# Building a Minibinder Against a Glyoxalase, One Candidate at a Time

The target is a glyoxalase from Alphaproteobacteria, and the sequence shown may be one domain of it. The binder is a 67-residue minibinder. Every structure and every outcome below is a computed estimate, not a measurement, and would need experiments to confirm it.

Target sequence: MAETFLYLTLGINDVTRAARFYDAALAPLGLVRRATKDTEIGYAHPSDRRARLWITLPHDGNPATVGNGSMPALIAPSKDAVQAFHRTALLAGGTDEGAPGLRPYGPGFYAAFVRDPDGNKVSAVHEGTTDSGD

Starting design: GEEEEKELIEIVRFLFEQAKKLGDAKEKFEKAKKRLKDLEKEGAEEMEFLAVINEVAAEFARAEAAQ

Here is the predicted structure of the unmutated complex.
Amino acid sequence: MAETFLYLTLGINDVTRAARFYDAALAPLGLVRRATKDTEIGYAHPSDRRARLWITLPHDGNPATVGNGSMPALIAPSKDAVQAFHRTALLAGGTDEGAPGLRPYGPGFYAAFVRDPDGNKVSAVHEGTTDSGD
Amino acid sequence: GEEEEKELIEIVRFLFEQAKKLGDAKEKFEKAKKRLKDLEKEGAEEMEFLAVINEVAAEFARAEAAQ
């Protein structure tokens, strides 16, 4: 089946600060740095053929801003990974936007939501079979 | 800074406790704890602590593939 996204890019305003956040938050999801450059860093699962999530200083030199309503949803391999994503994101300077828990977006949709230090909203989601109380 | 370093150390410790749940983290957890203590004693740069985090991320990916 064809891939829908080649990659996604999120604008940030401080590469070191953003790297600290994303290095930590993405680790429980198994995402590693694939590329490290002066103005941008790319993350992917080691099995990916390319970086899938980029954090970058905007190319036009203006401050990064957040598109209201934009939110990438990252794949989490387990509920434990969703919980660890949320905890590490908060420890690394993120903001709580929704504690780990079930959401009414399909069977077993277990998610957590945070904002990075630049205000980008990001989620980690585990889609699995769970009991009806989830 | 020193506050960010403390945050990174706390993050690494938390990540290894989570990796321990994956069943192959015991030996790597002990090695990481020793490496963190060595880095703290040496007054290492933030970049070196971030490298430890990236190594832990690779362990999560490897453990997930094995299961």
């Amino acid at each position: 089946m064809a891939e829908t996204f080649l990659y996604l890019t999120l604008g940030i305003n401080d590469v070191t600060r953003a790297a600290r956040f994303y290095d930590a938050a993405l680790a429980p999801l198994g995402l590693v740095r694939r590329a490290t450059k002066d103005t941008e860093i790319g993350y992917a699962h080691p099995s990916d053929r390319r970086a899938r999530l980029w954090i970058t200083l905007p190319h036009d030199g203006n401050p990064a801003t957040v598109g209201n309503g934009s939110m990438p949803a990252l794949i989490a391999p387990s509920k434990d990974a969703v919980q660890a994503f949320h905890r590490t994101a908060l420890l690394a300077g993120g903001t709580d936007e929704g504690a780990p828990g079930l959401r009414p977006y399909g069977p077993g949709f277990y998610a957590a939501f945070v904002r990075d230090p630049d205000g980008n909203k990001v989620s980690a989601v585990h889609e699995g079979t769970t009991d009806s109380g989830d | 800074g020193e506050e960010e370093e403390k945050e990174l150390i706390e993050i690494v410790r938390f990540l290894f406790e989570q990796a321990k749940k994956l069943g192959d983290a015991k030996e790597k957890f002990e090695k990481a704890k020793k490496r963190l203590k060595d880095l703290e004693k040496e007054g290492a740069e933030e970049m070196e602590f971030l490298a430890v985090i990236n190594e832990v991320a690779a362990e999560f990916a490897r453990a997930e593939a094995a299961q």

The starting design lays two of its helices, the first and the third, against the target. On helix 1, the binder's I11 rests on the target's A24, L91 and A92, F14 covers A84, R87 and T88, and L15 sits against A27, P28 and T88. On helix 3, E46 forms a salt bridge with the target's R20, N54 hydrogen-bonds to the backbone of R33, and A57 and F60 lie over A27, with F60 also reaching P28. The site is therefore mixed: a nonpolar centre with arginines around it. Each candidate below is compared with the working design, meaning the best one so far.

Candidate 1. The mutation is N54Q, on helix 3 of the binder. The interface with the target after N54Q is plausibly more stable, by a plain margin, and N54Q enters the working design. Both side chains make the same contacts: a hydrogen bond to the backbone of the target's R33, and packing against R33 itself. Glutamine carries the same amide on a longer chain, which may suit this spot, but the contacts alone do not explain the gain.

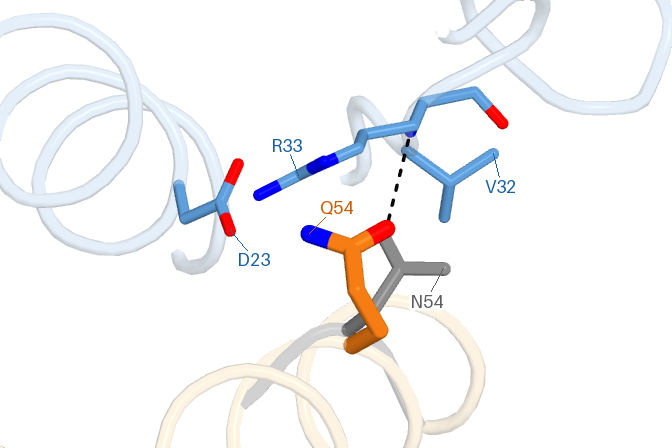
Close-up of N54Q beside target residues D23, V32 and R33, with the old side chain in gray, the new one in orange and the target's residues in blue. Dashes in these pictures mark polar contacts in a single prediction; only those that persist from model to model count as bonds in the text.

Candidate 2. The mutation is F60Y, also on helix 3. With F60Y introduced, the predicted affinity of the binder for the target falls, and the working design stays as it was. F60 rests on the target's A27 and P28, both nonpolar. With tyrosine, the model no longer settles on a dependable placement, so its contacts cannot be read. A likely reason is that the added hydroxyl gives a polar group to a surface that offers it little.

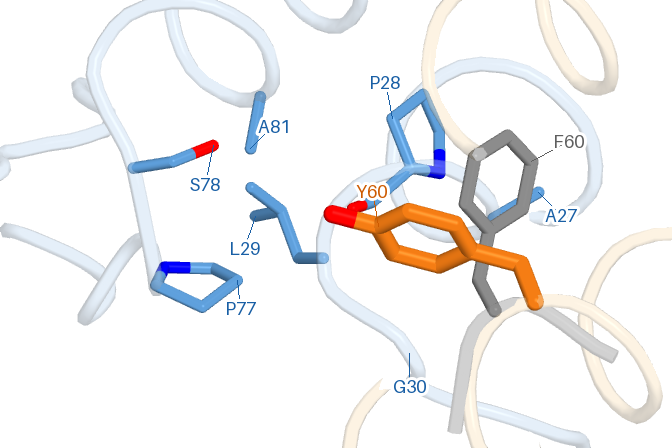
Close-up of F60Y, laid onto the earlier design's pose, near target residues A27, P28 and G30.

Candidate 3. Three mutations come together: A25P + F29L + F60Y. What this variant does to predicted binding, relative to the working design, is essentially nothing, so it is not carried forward. Position 25 is in a loop and position 29 on helix 2, and neither touches the target steadily before or after. Y60 now keeps the contacts of F60 with A27 and P28. Tyrosine can evidently be modelled here, and any cost it brings may be offset by its companions, though the trio cannot show which one.

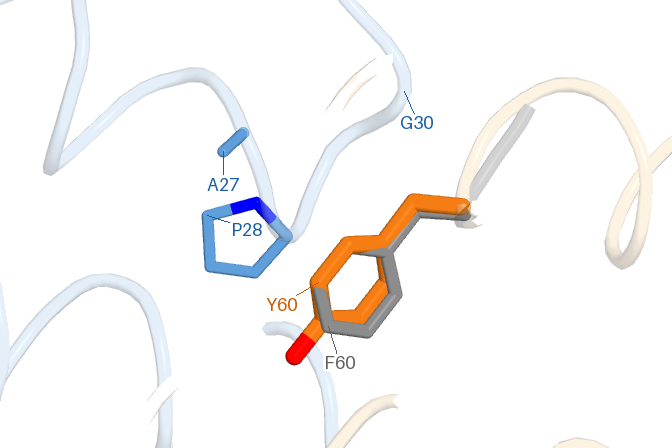
Close-up of F60Y near target residues A27, P28 and G30.

Candidate 4. The mutations are Q18E + F60Y + E64Q. This variant should, by prediction, bind the target about as well as the working design, which remains unchanged. On helix 1, E18 only grazes the target's A84, where Q18 packed against it. On helix 3, Y60 holds A27 and P28, while position 64 trades a hydrogen bond to H45 for one to the backbone of P28 and stays against P77. Elsewhere, E4 loses its salt bridge with R20 and A61 its contact with H45. Gains and losses may simply balance.

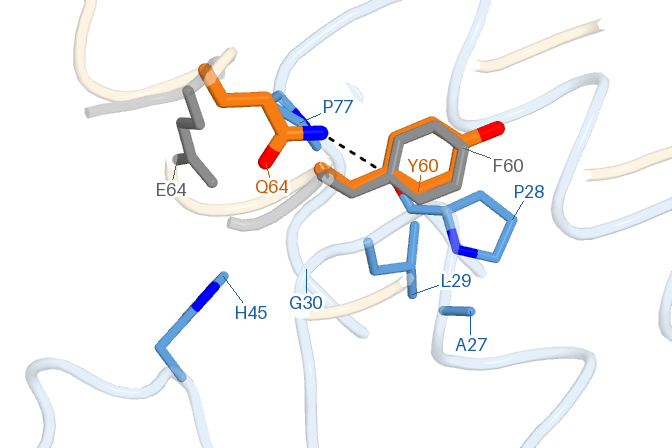
Close-up of E64Q + F60Y near target residues A27, P28, H45 and P77.

Candidate 5. The mutations are Q18E + F29L + E64Q. Here is what they do to this binder: they raise its predicted affinity plainly, and all three join the working design. E18 stays packed on the target's A84, and L29 remains away from the target. Q64 again swaps the bond to H45 for one to the backbone of P28, keeping P77. This set differs from the previous one in keeping F60 and adding F29L, so either difference could account for the better result.

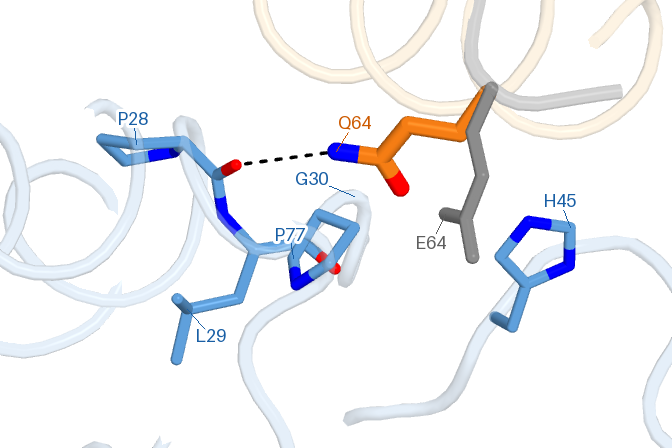
Close-up of E64Q near target residues P28, L29, H45 and P77.

Candidate 6. The mutation is A25P, this time alone, in the loop after helix 1. The interface with the target after A25P is plausibly more stable, again by a plain margin, and the proline is carried forward. Neither alanine nor proline steadily touches the target, so the contacts do not explain the gain. Proline does restrict a protein backbone, but nothing here shows that this is the cause.

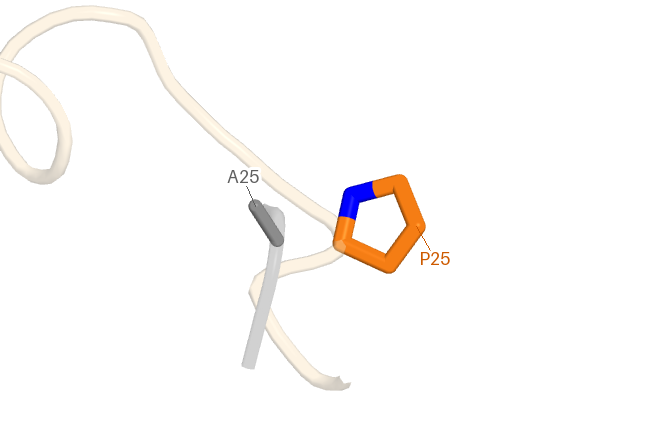
Close-up of A25P, where no target residue is close enough to be drawn.

Candidate 7. Three mutations on helix 1 arrive together: E10K + I11L + E18Q. With them introduced, the predicted affinity of the binder for the target falls sharply, and they are dropped. In the working design, E10 forms a salt bridge with the target's R87 and rests on L91, I11 covers A24, L91 and A92, and E18 packs on A84. None of the replacements is placed dependably. Lysine at position 10 would put a positive charge near R87, a plausible source of trouble, although the set does not isolate it.

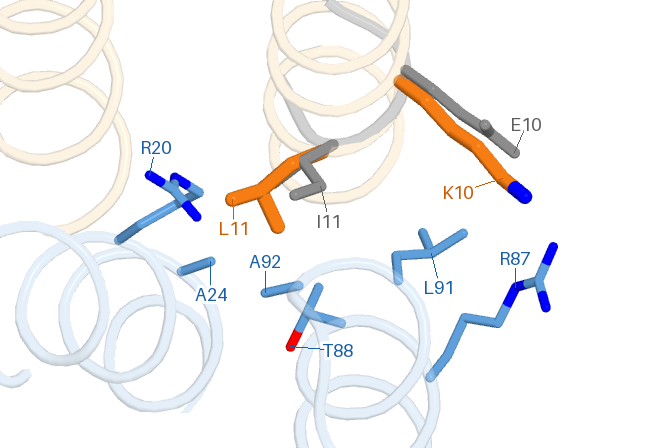
Close-up of I11L + E10K, laid onto the earlier design's pose, near target residues A24, R87, L91 and A92.

Candidate 8. The mutations are E46D + Q54L + Q64E, all on helix 3. What this variant does to predicted binding, relative to the working design, is reduce it greatly, so the working design stands. Before the change, E46 pairs with the target's R20, Q54 hydrogen-bonds to the backbone of R33, and Q64 does the same to P28 while resting on P77. Afterwards, none of the three has a trustworthy placement. Leucine cannot replace the hydrogen bond of Q54, which may contribute, but the blame cannot be divided.

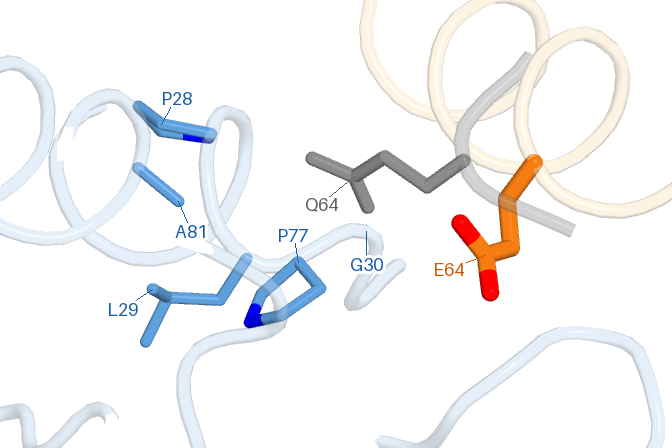
Close-up of Q64E, laid onto the earlier design's pose, near target residues P28, L29 and P77.

Candidate 9. The mutations are E7N + F14H, on helix 1. This variant should, by prediction, bind the target far less tightly than the working design, and it is set aside. E7 makes only slight contact with the target's L91, whereas F14 lies across A84 and R87. Neither new side chain is positioned reliably. Histidine's smaller, more polar ring probably covers this patch less well than phenylalanine, though E7N changes at the same time.

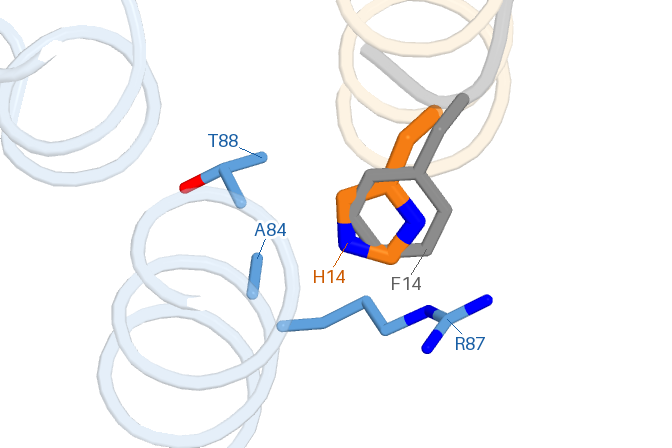
Close-up of F14H, laid onto the earlier design's pose, near target residues A84, R87 and T88.

Candidate 10. The mutations are V12L + F14Y. Here is what they do to this binder: they raise its predicted affinity by a large margin, and both join the working design. Position 12 has no steady contact with the target in either form. Y14 keeps A84 and R87 and adds T88. A61 gains contact with H45, including a hydrogen bond from its own backbone, while E4 now packs on R20 without its salt bridge and Q64 loses its bond to the backbone of P28. Tyrosine keeps a large aromatic ring and adds a polar group, which may suit this mixed patch, but V12L could share the credit.

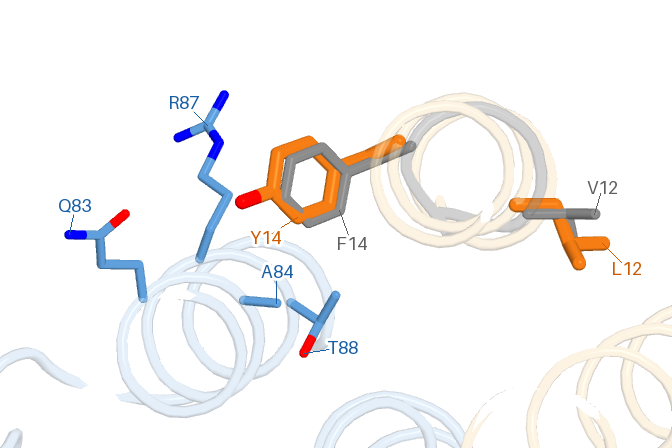
Close-up of F14Y + V12L near target residues Q83, A84, R87 and T88.

Candidate 11. The mutation is A57E, on helix 3. The interface with the target after A57E is plausibly far less stable, and alanine stays. A57 is a small side chain lying against the target's A27. The glutamate is not placed with any assurance. The likely reason is that a larger, charged group is poorly matched to this nonpolar neighbour.

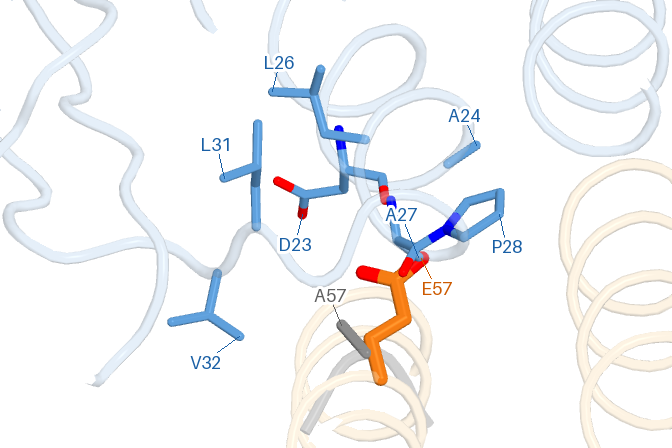
Close-up of A57E, laid onto the earlier design's pose, near target residues D23, A24, A27 and P28.

Candidate 12. The mutation is E10R, on helix 1. With E10R introduced, the predicted affinity of the binder for the target drops by a large margin, and glutamate is kept. E10 rests on the target's L91, with R87 close by. Arginine finds no dependable position. Reversing the charge near R87 probably sets like against like.

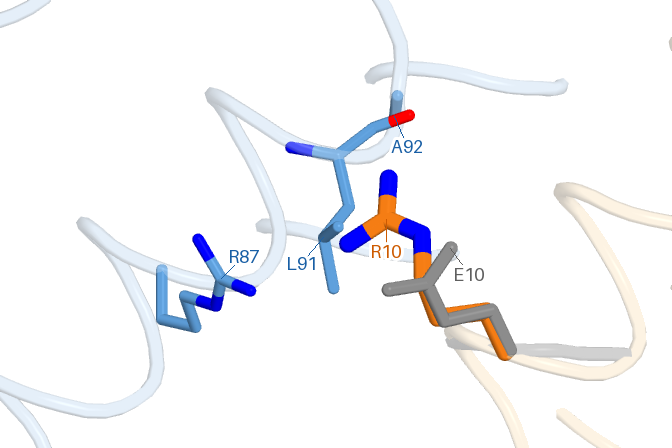
Close-up of E10R, laid onto the earlier design's pose, near target residues R87, L91 and A92.

Candidate 13. The mutations are E7D + I11V + A57Y. What this variant does to predicted binding, relative to the working design, is reduce it greatly, and none is kept. D7 barely reaches the target's L91, where E7 covered L91 and A92, and V11 gives up A24. Y57 holds A27 and adds P28. Y14 moves from T88 to L91, M47 gains A19 and L50 gains A24, but E4 and L8 both lose R20. With contacts both won and lost, the list does not fully explain so large a fall.

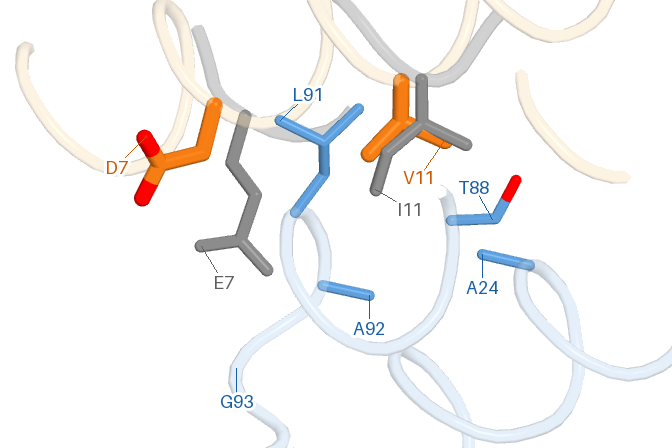
Close-up of I11V + E7D near target residues A24, T88, L91 and A92.

Candidate 14. The mutations are E7L + E10L + L50S. This variant should, by prediction, bind the target less tightly than the working design, which is retained. L7 hardly meets the target's L91, and L10 has no steady contact at all. On helix 3, S50 only brushes D23, where L50 packed on both R20 and D23. Serine is much smaller than leucine, so lost coverage is a reasonable part of the explanation, but the three changes are not separated.

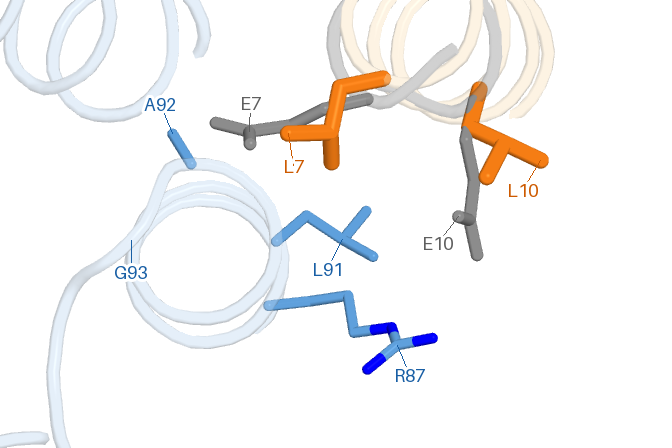
Close-up of E7L + E10L near target residues R87, L91 and A92.

Candidate 15. The mutation is Q54L, tested by itself. Here is what it does to this binder: it lowers predicted affinity severely, and glutamine remains. Q54 hydrogen-bonds to the backbone of the target's R33 and packs on the same residue. Leucine, similar in size but nonpolar, cannot make that bond, and the model gives it no reliable placement. Losing the bond is the likely cause.

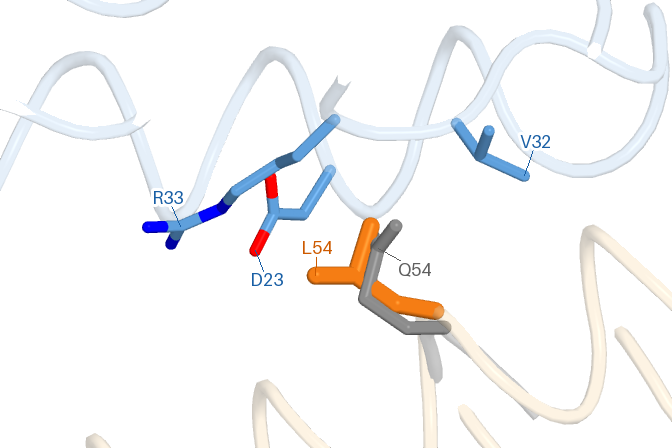
Close-up of Q54L, laid onto the earlier design's pose, near target residues D23, V32 and R33.

Candidate 16. The mutation is L15V, on helix 1. The interface with the target after L15V is plausibly much less stable, so leucine stays. L15 sits against the target's A27, P28 and T88, and valine is not placed there dependably. Valine is nonpolar too but smaller, so it probably fills the space less well.

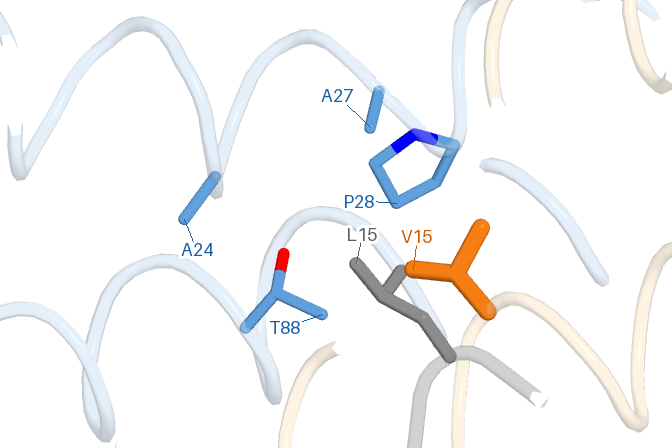
Close-up of L15V near target residues A24, A27, P28 and T88.

The best design overall is therefore the one reached with candidate 10. It carries V12L, F14Y, Q18E, A25P, F29L, N54Q and E64Q, and its predicted binding is far better than that of the starting design.

Final design: GEEEEKELIEILRYLFEEAKKLGDPKEKLEKAKKRLKDLEKEGAEEMEFLAVIQEVAAEFARAQAAQ

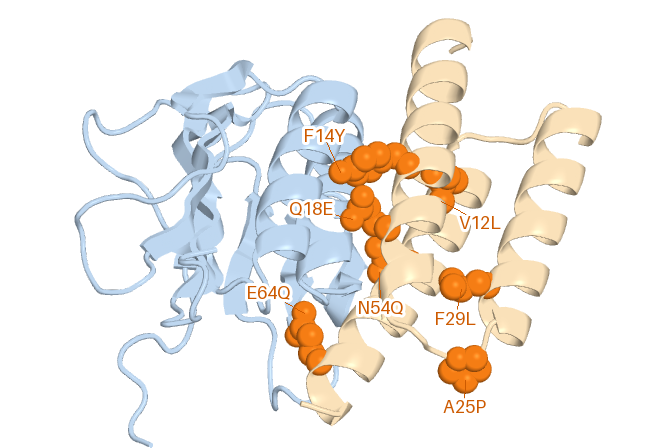
The whole final complex, with the target in pale blue, the binder in pale orange and the side chains that differ from the start as orange spheres.

## What this target wants from a binder

The predictions favor a nonpolar core that fits closely. Position 15 wants leucine against the target's A27, P28 and T88; valine alone is costly. Position 57 wants something small beside A27: glutamate alone fails, and tyrosine fails in company. Position 60 favors phenylalanine over A27 and P28, although tyrosine is tolerated in some combinations. Isoleucine at 11 is the safe choice, but its replacements were only tried in groups.

Around that core, polarity has to match. Position 54 needs a side chain that can hydrogen-bond to the backbone of R33, with glutamine favored over asparagine and leucine to be avoided. Position 10 should not be positive near R87, and glutamate is the best choice tried. Position 14 favors a large aromatic ring over A84, R87 and T88; tyrosine looks best and histidine poor, though both came with partners. E46 beside R20, L50 over R20 and D23, and Q64 against P77 are worth keeping, with less certainty, since changes there were never isolated.

Finally, residues away from the interface can matter: proline at 25 helps in the predictions without touching the target. Contacts are a guide to this surface, not a full account of it.